The target is a four-helix bundle protein from Candidatus Roizmanbacteria.

Target sequence: MPAKNFKVEFMRRTFNFSLLLVKFISIVSPTATTKVIIDQVLRSGLSIGANVTEAQGSSSKNEFKNFIHHAYKSSLETRYWLTILKEIITDKEKSQVEPLINEVKEISKILGSILLTLKGKKIIHS

Starting binder: MRWRFEIGDALARALEGGDEALLREVVRRLRRHERYFARKLARARDPVVKHDTATDLNHARYFRWIIEAQPRELALQFGQGMREIGRQ

In silico complex, binder last:
Amino acid sequence: MPAKNFKVEFMRRTFNFSLLLVKFISIVSPTATTKVIIDQVLRSGLSIGANVTEAQGSSSKNEFKNFIHHAYKSSLETRYWLTILKEIITDKEKSQVEPLINEVKEISKILGSILLTLKGKKIIHS
Amino acid sequence: MRWRFEIGDALARALEGGDEALLREVVRRLRRHERYFARKLARARDPVVKHDTATDLNHARYFRWIIEAQPRELALQFGQGMREIGRQ
């Protein structure tokens, strides 16, 4: 029961992150450079929610772990690309991207914790 | 222009305006992308091309699922998320 509620809540959280990414991208002024970085952000950022969603439909623990692992790697890549994007956008836009960076960091922590649990290891401090 | 950016822009405009016709058009474009990516994936031999094409297909399906499952909830979450970003 608690694990079932967590799966639904986490799936919703990654879905909301995907929505926020789409909203933010829609308001960034397109330049040749921002278009390239935005494409990378969308590719990696949407993979987080897509893989978490696919994990819910998996038929084995190994399949589930693989989807979560891909989501985790995608979350780290998304943080990287968002950090790059922050450096090339306007100061006004920088304040709008920071909540996304903070959220993807939290999502990464959750995904990493799930992977450690699947390996049977206890969650370590920080 | 990248298809994810064009779809995202159209989706944002549709949600802001409550434009059901535009949402339907976005879904039609996503189904066309899904058919294209599915065919490309079936023909792909290079593992990198297979992976990238599978990712594209997965994203197109995910976008469509978001829109079709709960379009009113999507519009509410869109507006709520923008307020949360603006709090910074």

Every structure and binding effect described here is inferred by computation, and none has been measured.

The first candidate is Phe78→Leu, in the binder's fourth helix, where the phenyl ring rests against the target's Lys23. Applied to this binder, the swap is predicted to yield binding equivalent to that of the starting design. Leucine gives up Lys23 and only grazes the target's Asn16 and Leu19, which suggests that the ring's contact is worth little. The starting design remains the incumbent.

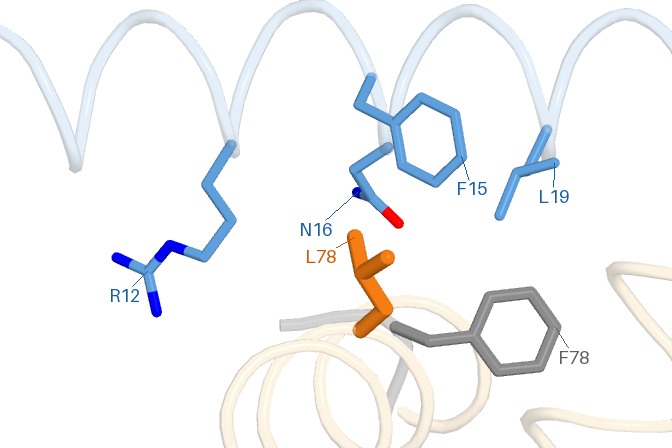
Phe78→Leu near the target's Arg12, Phe15, Asn16 and Leu19, with the old binder overlaid on the new pose and, as in the other close-ups, the old side chain gray, the new one orange and target residues blue. The close-ups each come from a single predicted structure, whose polar contacts are dashed; the text follows the consensus of the predictions, so the two can differ.

Phe63→Thr replaces a ring in binder helix 3 that lies against the target's Val22 and Leu46. Predicted binding deteriorates, and the swap is dropped. The complex cannot be modelled reliably, so there are no new contacts to read, but a short, polar threonine would probably leave those nonpolar residues poorly covered.

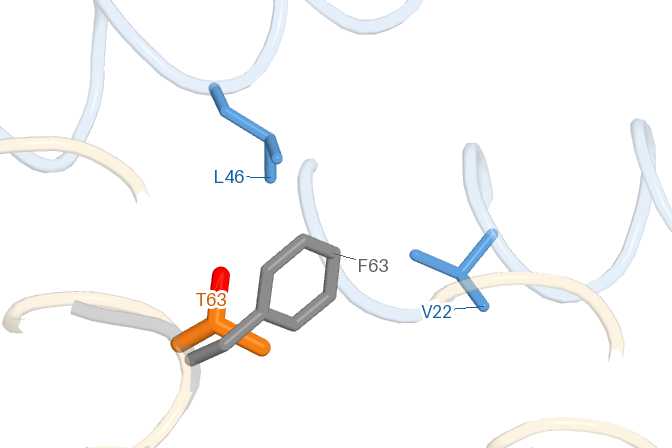
Phe63→Thr beside the target's Val22 and Leu46.

Ala21→Glu + Val49→Glu puts acids into binder helices 2 and 3, at positions with no lasting hold on the target. For this variant, predicted affinity stays level. Neither glutamate finds a partner, though binder Ile85 picks up the target's Pro99. Charge this far from the interface seems harmless, and the incumbent stands.

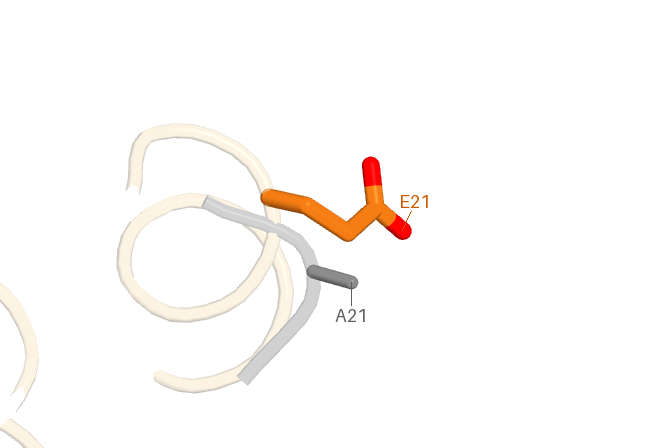
Ala21→Glu, with no target residue close enough to draw.

Arg2→Lys + Phe78→Tyr alters both the helix 1 salt bridge to the target's Asp39 and the ring next to its Lys23. The pair is expected to yield a binder on a par with the incumbent. Lysine merely brushes Asp39, tyrosine keeps the Lys23 contact and adds a hydrogen bond, and binder Leu74 leaves the target's Phe15. Gains and losses may cancel, or all may be minor. Neither swap is kept.

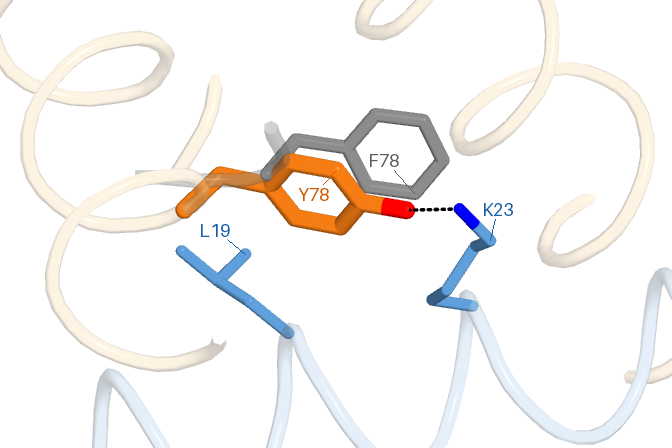
Phe78→Tyr beside the target's Leu19 and Lys23.

Gln77→Tyr enlarges a helix 4 residue that skims the target's Arg12, Phe15, Asn16 and Leu19. Modelled binding holds steady, so the incumbent is unchanged. Tyrosine settles against Asn16 and hydrogen-bonds to it, while binder Met82 loses the target's Lys23. An exposed hydrogen bond often gains little, since water was already a good partner.

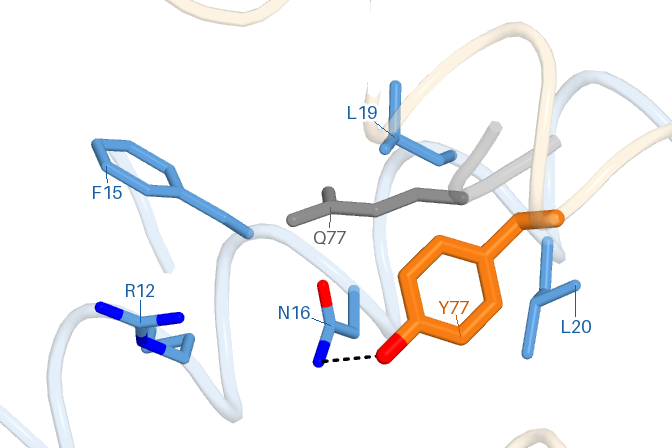
Gln77→Tyr among the target's Arg12, Phe15, Asn16, Leu19 and Leu20.

Next comes Tyr62→Leu + Ile85→Asn. The tyrosine, in helix 3, hydrogen-bonds to the target's Ser18 and lies over Gly49 and Ala50, while the isoleucine, in helix 4, meets the target's Leu20 and Gln96. Predicted affinity falls, and the pair is discarded. No dependable pose emerges. Leucine can supply neither the hydroxyl nor the flat ring that suits such small neighbours, but asparagine also removes nonpolar surface, so the blame cannot be assigned.

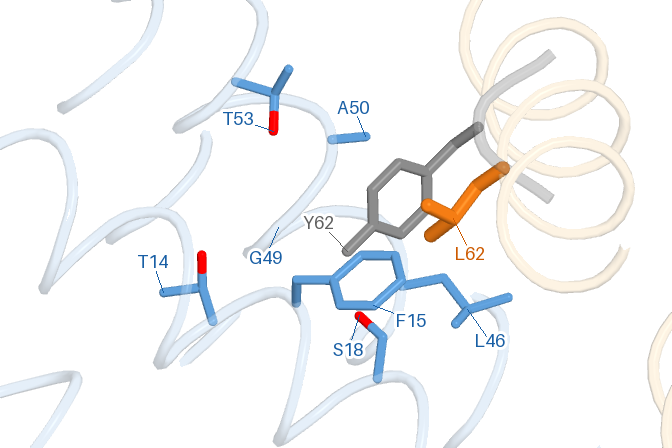
Tyr62→Leu facing the target's Ser18, Leu46, Gly49, Ala50 and Thr53.

His59→Glu changes a closely engaged residue in helix 3. The histidine nestles against the target's Arg43, Leu46 and Ser47, hydrogen-bonding to the backbone of Arg43 and Ser47 and to the serine side chain. The swap is predicted to yield a looser binder and is not kept. Its placement on the target is uncertain. Although an acid near Arg43 looks attractive, a carboxylate cannot donate hydrogen bonds and probably fits this niche less well than a ring.

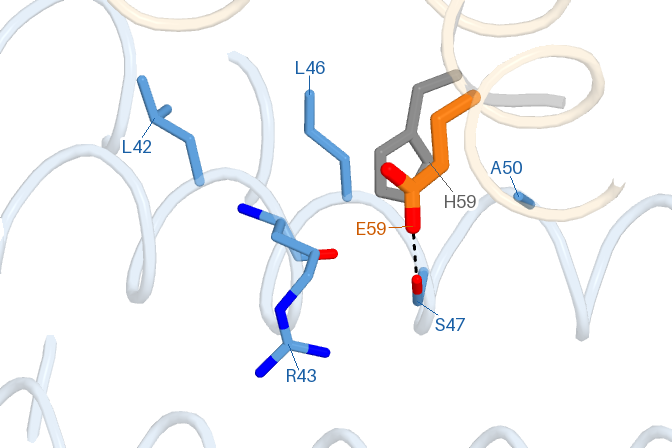
His59→Glu beside the target's Leu42, Arg43, Leu46, Ser47 and Ala50.

His59→Gln + Phe78→Glu puts an amide into that same niche and an acid in place of the ring at the target's Lys23. Computed binding deteriorates, and the incumbent stays. Again the model offers no trustworthy arrangement. Glutamine can donate hydrogen bonds, so the two results at position 59 together would fit a need for histidine's particular shape, although Glu78 could also account for this loss.

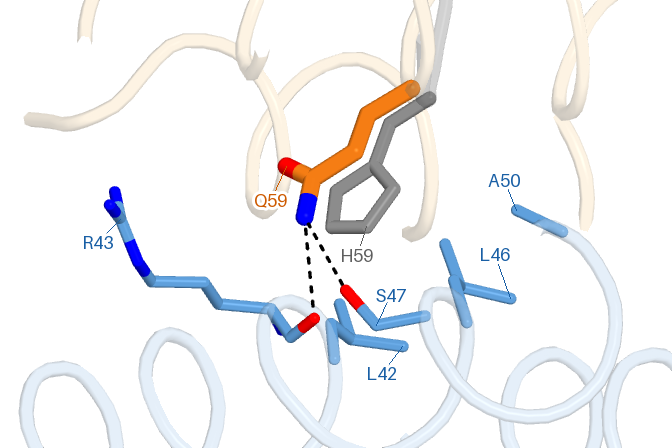
His59→Gln beside the target's Leu42, Arg43, Leu46, Ser47 and Ala50.

Ile85→Val trims the helix 4 side chain that reaches the target's Leu20 and Gln96. For this variant, expected affinity stays level, and isoleucine is retained. Valine makes no persistent contact, so this part of the interface appears to contribute little. That points, tentatively, to Tyr62 as the costlier loss in the earlier pair.

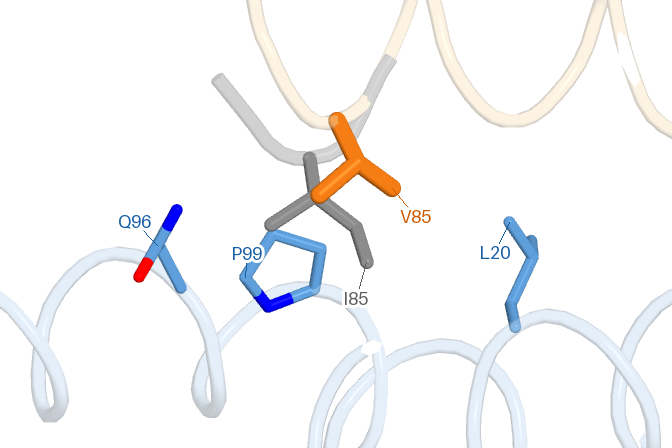
Ile85→Val near the target's Leu20, Gln96 and Pro99.

Gln88→Leu changes the binder's last residue, which lies beyond helix 4 without a settled partner. The swap is predicted to yield a binder equivalent to the incumbent. Leucine leans on the target's Pro99, but a small contact at a mobile chain end may scarcely repay the cost of ordering it. It is not carried forward.

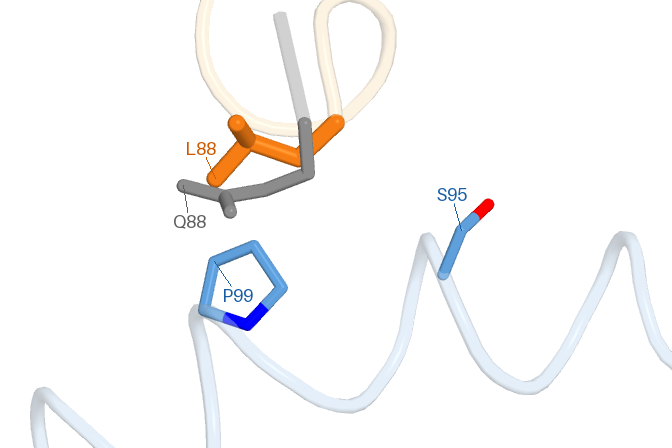
Gln88→Leu near the target's Ser95 and Pro99.

Ile66→Val + Gly79→Asp shortens a helix 3 residue touching the target's Phe15 and adds charge at a helix 4 position that makes no regular contact. Predicted binding holds steady. Valine still reaches Phe15, aspartate stays unpaired, and binder Met82 slips off the target's Lys23. A smaller branched side chain seems sufficient at 66, and the incumbent carries on unaltered.

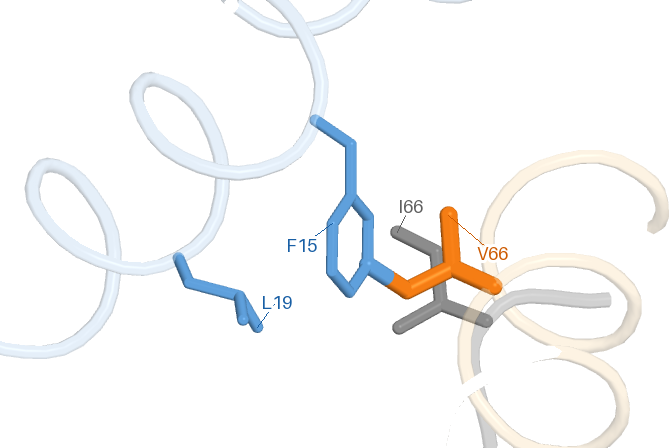
Ile66→Val beside the target's Phe15 and Leu19.

Asn58→Ser + Glu84→Arg shrinks a helix 3 residue that grazes the target's Ala50 and Glu54, and reverses an unengaged charge in helix 4. For this variant, predicted affinity rises, and it becomes the incumbent. Serine keeps the same glancing contacts, and arginine just reaches the target's Leu20. Such faint contacts do not explain the gain, and neither swap can be credited alone.

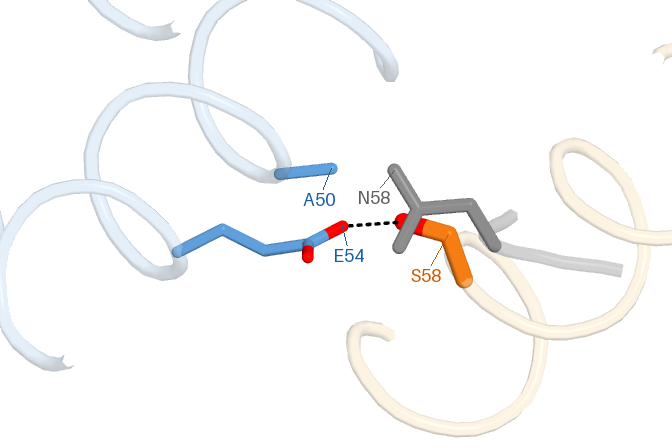
Asn58→Ser near the target's Ala50 and Glu54.

Gln77→Asp revisits the helix 4 glutamine lying loosely along the target's Arg12, Phe15, Asn16 and Leu19. Applied to the new incumbent, it is expected to yield equivalent binding, and it is set aside. Aspartate only brushes Asn16, while binder Phe5 and Tyr62 gain the target's Ile38 and Leu46, respectively. With both tyrosine and aspartate tolerated, position 77 looks peripheral in this pose.

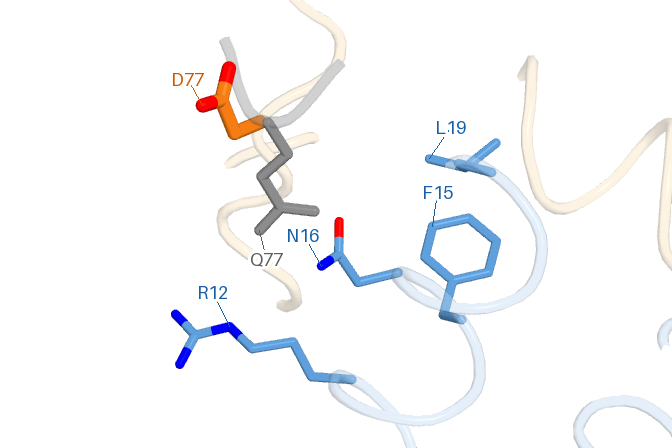
Gln77→Asp near the target's Arg12, Phe15, Asn16 and Leu19.

Leu74→Gln + Phe78→Trp changes two helix 4 residues, the leucine touching the target's Phe15 and Leu19 and the ring touching its Lys23. Modelled binding holds steady, and neither swap is adopted. Glutamine disengages, while tryptophan lies against the target's Arg12 and Phe15. Binder Met1 also gains the target's Asp39, and binder Met82 its Leu19. The larger ring may be making up for the leucine's lost cover of Phe15.

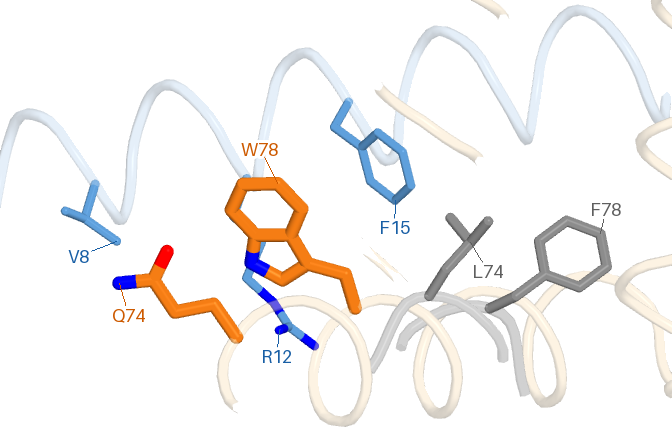
Leu74→Gln + Phe78→Trp near the target's Val8, Arg12 and Phe15, with the old binder overlaid on the new pose.

Gln88→Met returns to the unattached terminal glutamine. For this variant, predicted affinity rises sharply, making it the incumbent. Methionine lies against the target's Ser26 and Pro30, with a backbone hydrogen bond to Lys35, and the pose shifts. Binder Met1 and Phe5 gain the target's Leu42, and His59 gains a hydrogen bond to the Arg43 backbone, while the salt bridge from binder Glu16 to the target's Lys23 is lost.

Helix 4 is now seated differently, with Phe78, Met82 and Ile85 all meeting the target's Val22, and Arg84 hydrogen-bonding to the backbone of its Ser26. The benefit probably comes from this broader burial as well as from methionine itself. Leucine gave no such gain, perhaps because it is branched and less adaptable, though it was also tried without Ser58 and Arg84.

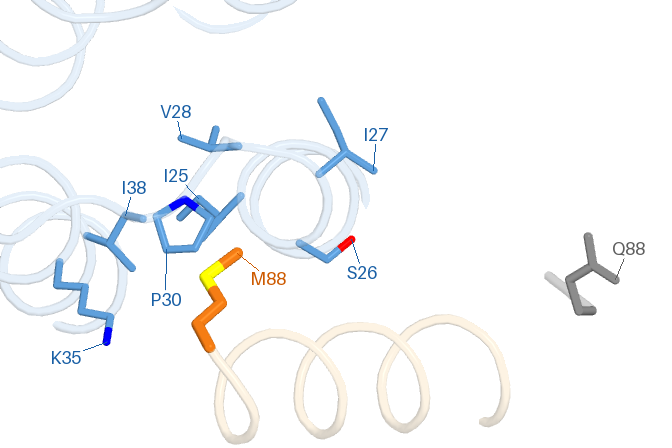
Gln88→Met near the target's Ile25, Ser26, Pro30, Lys35 and Ile38, with the old binder overlaid on the new pose.

Arg61→Lys exchanges the base in helix 3 that forms a salt bridge with the target's Glu54. The swap is predicted to yield a binder equivalent to the incumbent. Lysine preserves the bridge and lies along the glutamate, so either positive side chain seems to serve. Arginine stays.

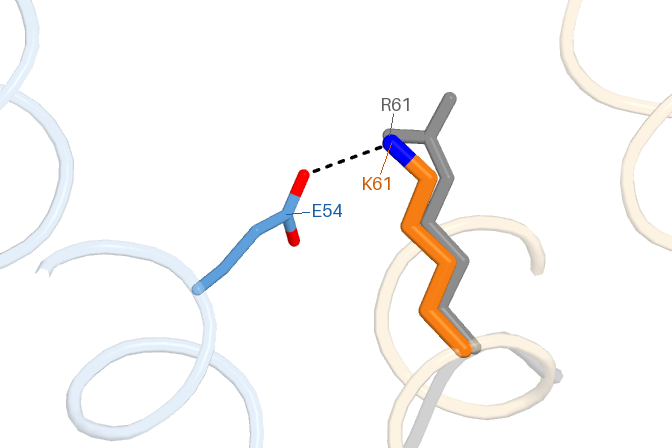
Arg61→Lys beside the target's Glu54.

The best design overall carries Asn58→Ser + Glu84→Arg + Gln88→Met. It is predicted to bind far better than the starting design, with a confidently modelled interface.

Final binder: MRWRFEIGDALARALEGGDEALLREVVRRLRRHERYFARKLARARDPVVKHDTATDLSHARYFRWIIEAQPRELALQFGQGMRRIGRM

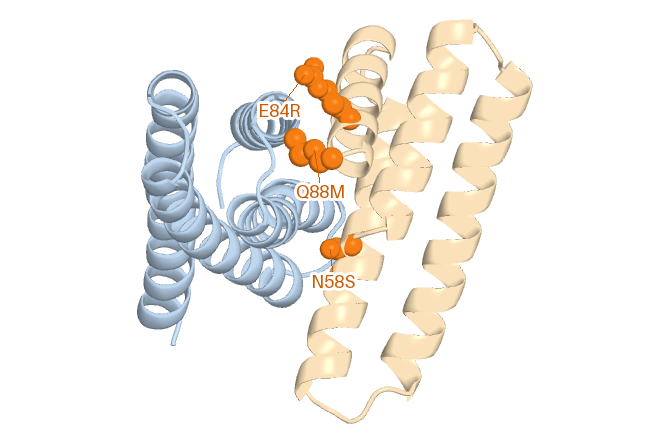
The whole final complex, with the target pale blue, the binder pale orange and side chains that differ from the start shown as orange spheres.

For this target, the predictions favor a binder anchored by three rings in helix 3: His59, hydrogen-bonded at the target's Arg43 and Ser47; Phe63, against its Leu46; and, on less direct evidence, Tyr62, reaching its Ser18 across Gly49 and Ala50. Around them, the models place nonpolar binder residues at 65, 66 and 74 over the target's Phe15, at 78, 82 and 85 over its Val22, and at 1 and 5 against its Leu42. The tolerance seen at 74, 78 and 85 predates the shift in pose and may not survive it.

The predictions also favor a flexible, nonpolar methionine at binder position 88, by the target's Ser26 and Pro30, with Ser58 and Arg84 kept as a pair. Either arginine or lysine suits position 61, opposite the target's Glu54. They argue against an acid at 59 or a small polar residue at 63, cast doubt on Gln59 and Leu62, and offer little reward for isolated new contacts at the rim.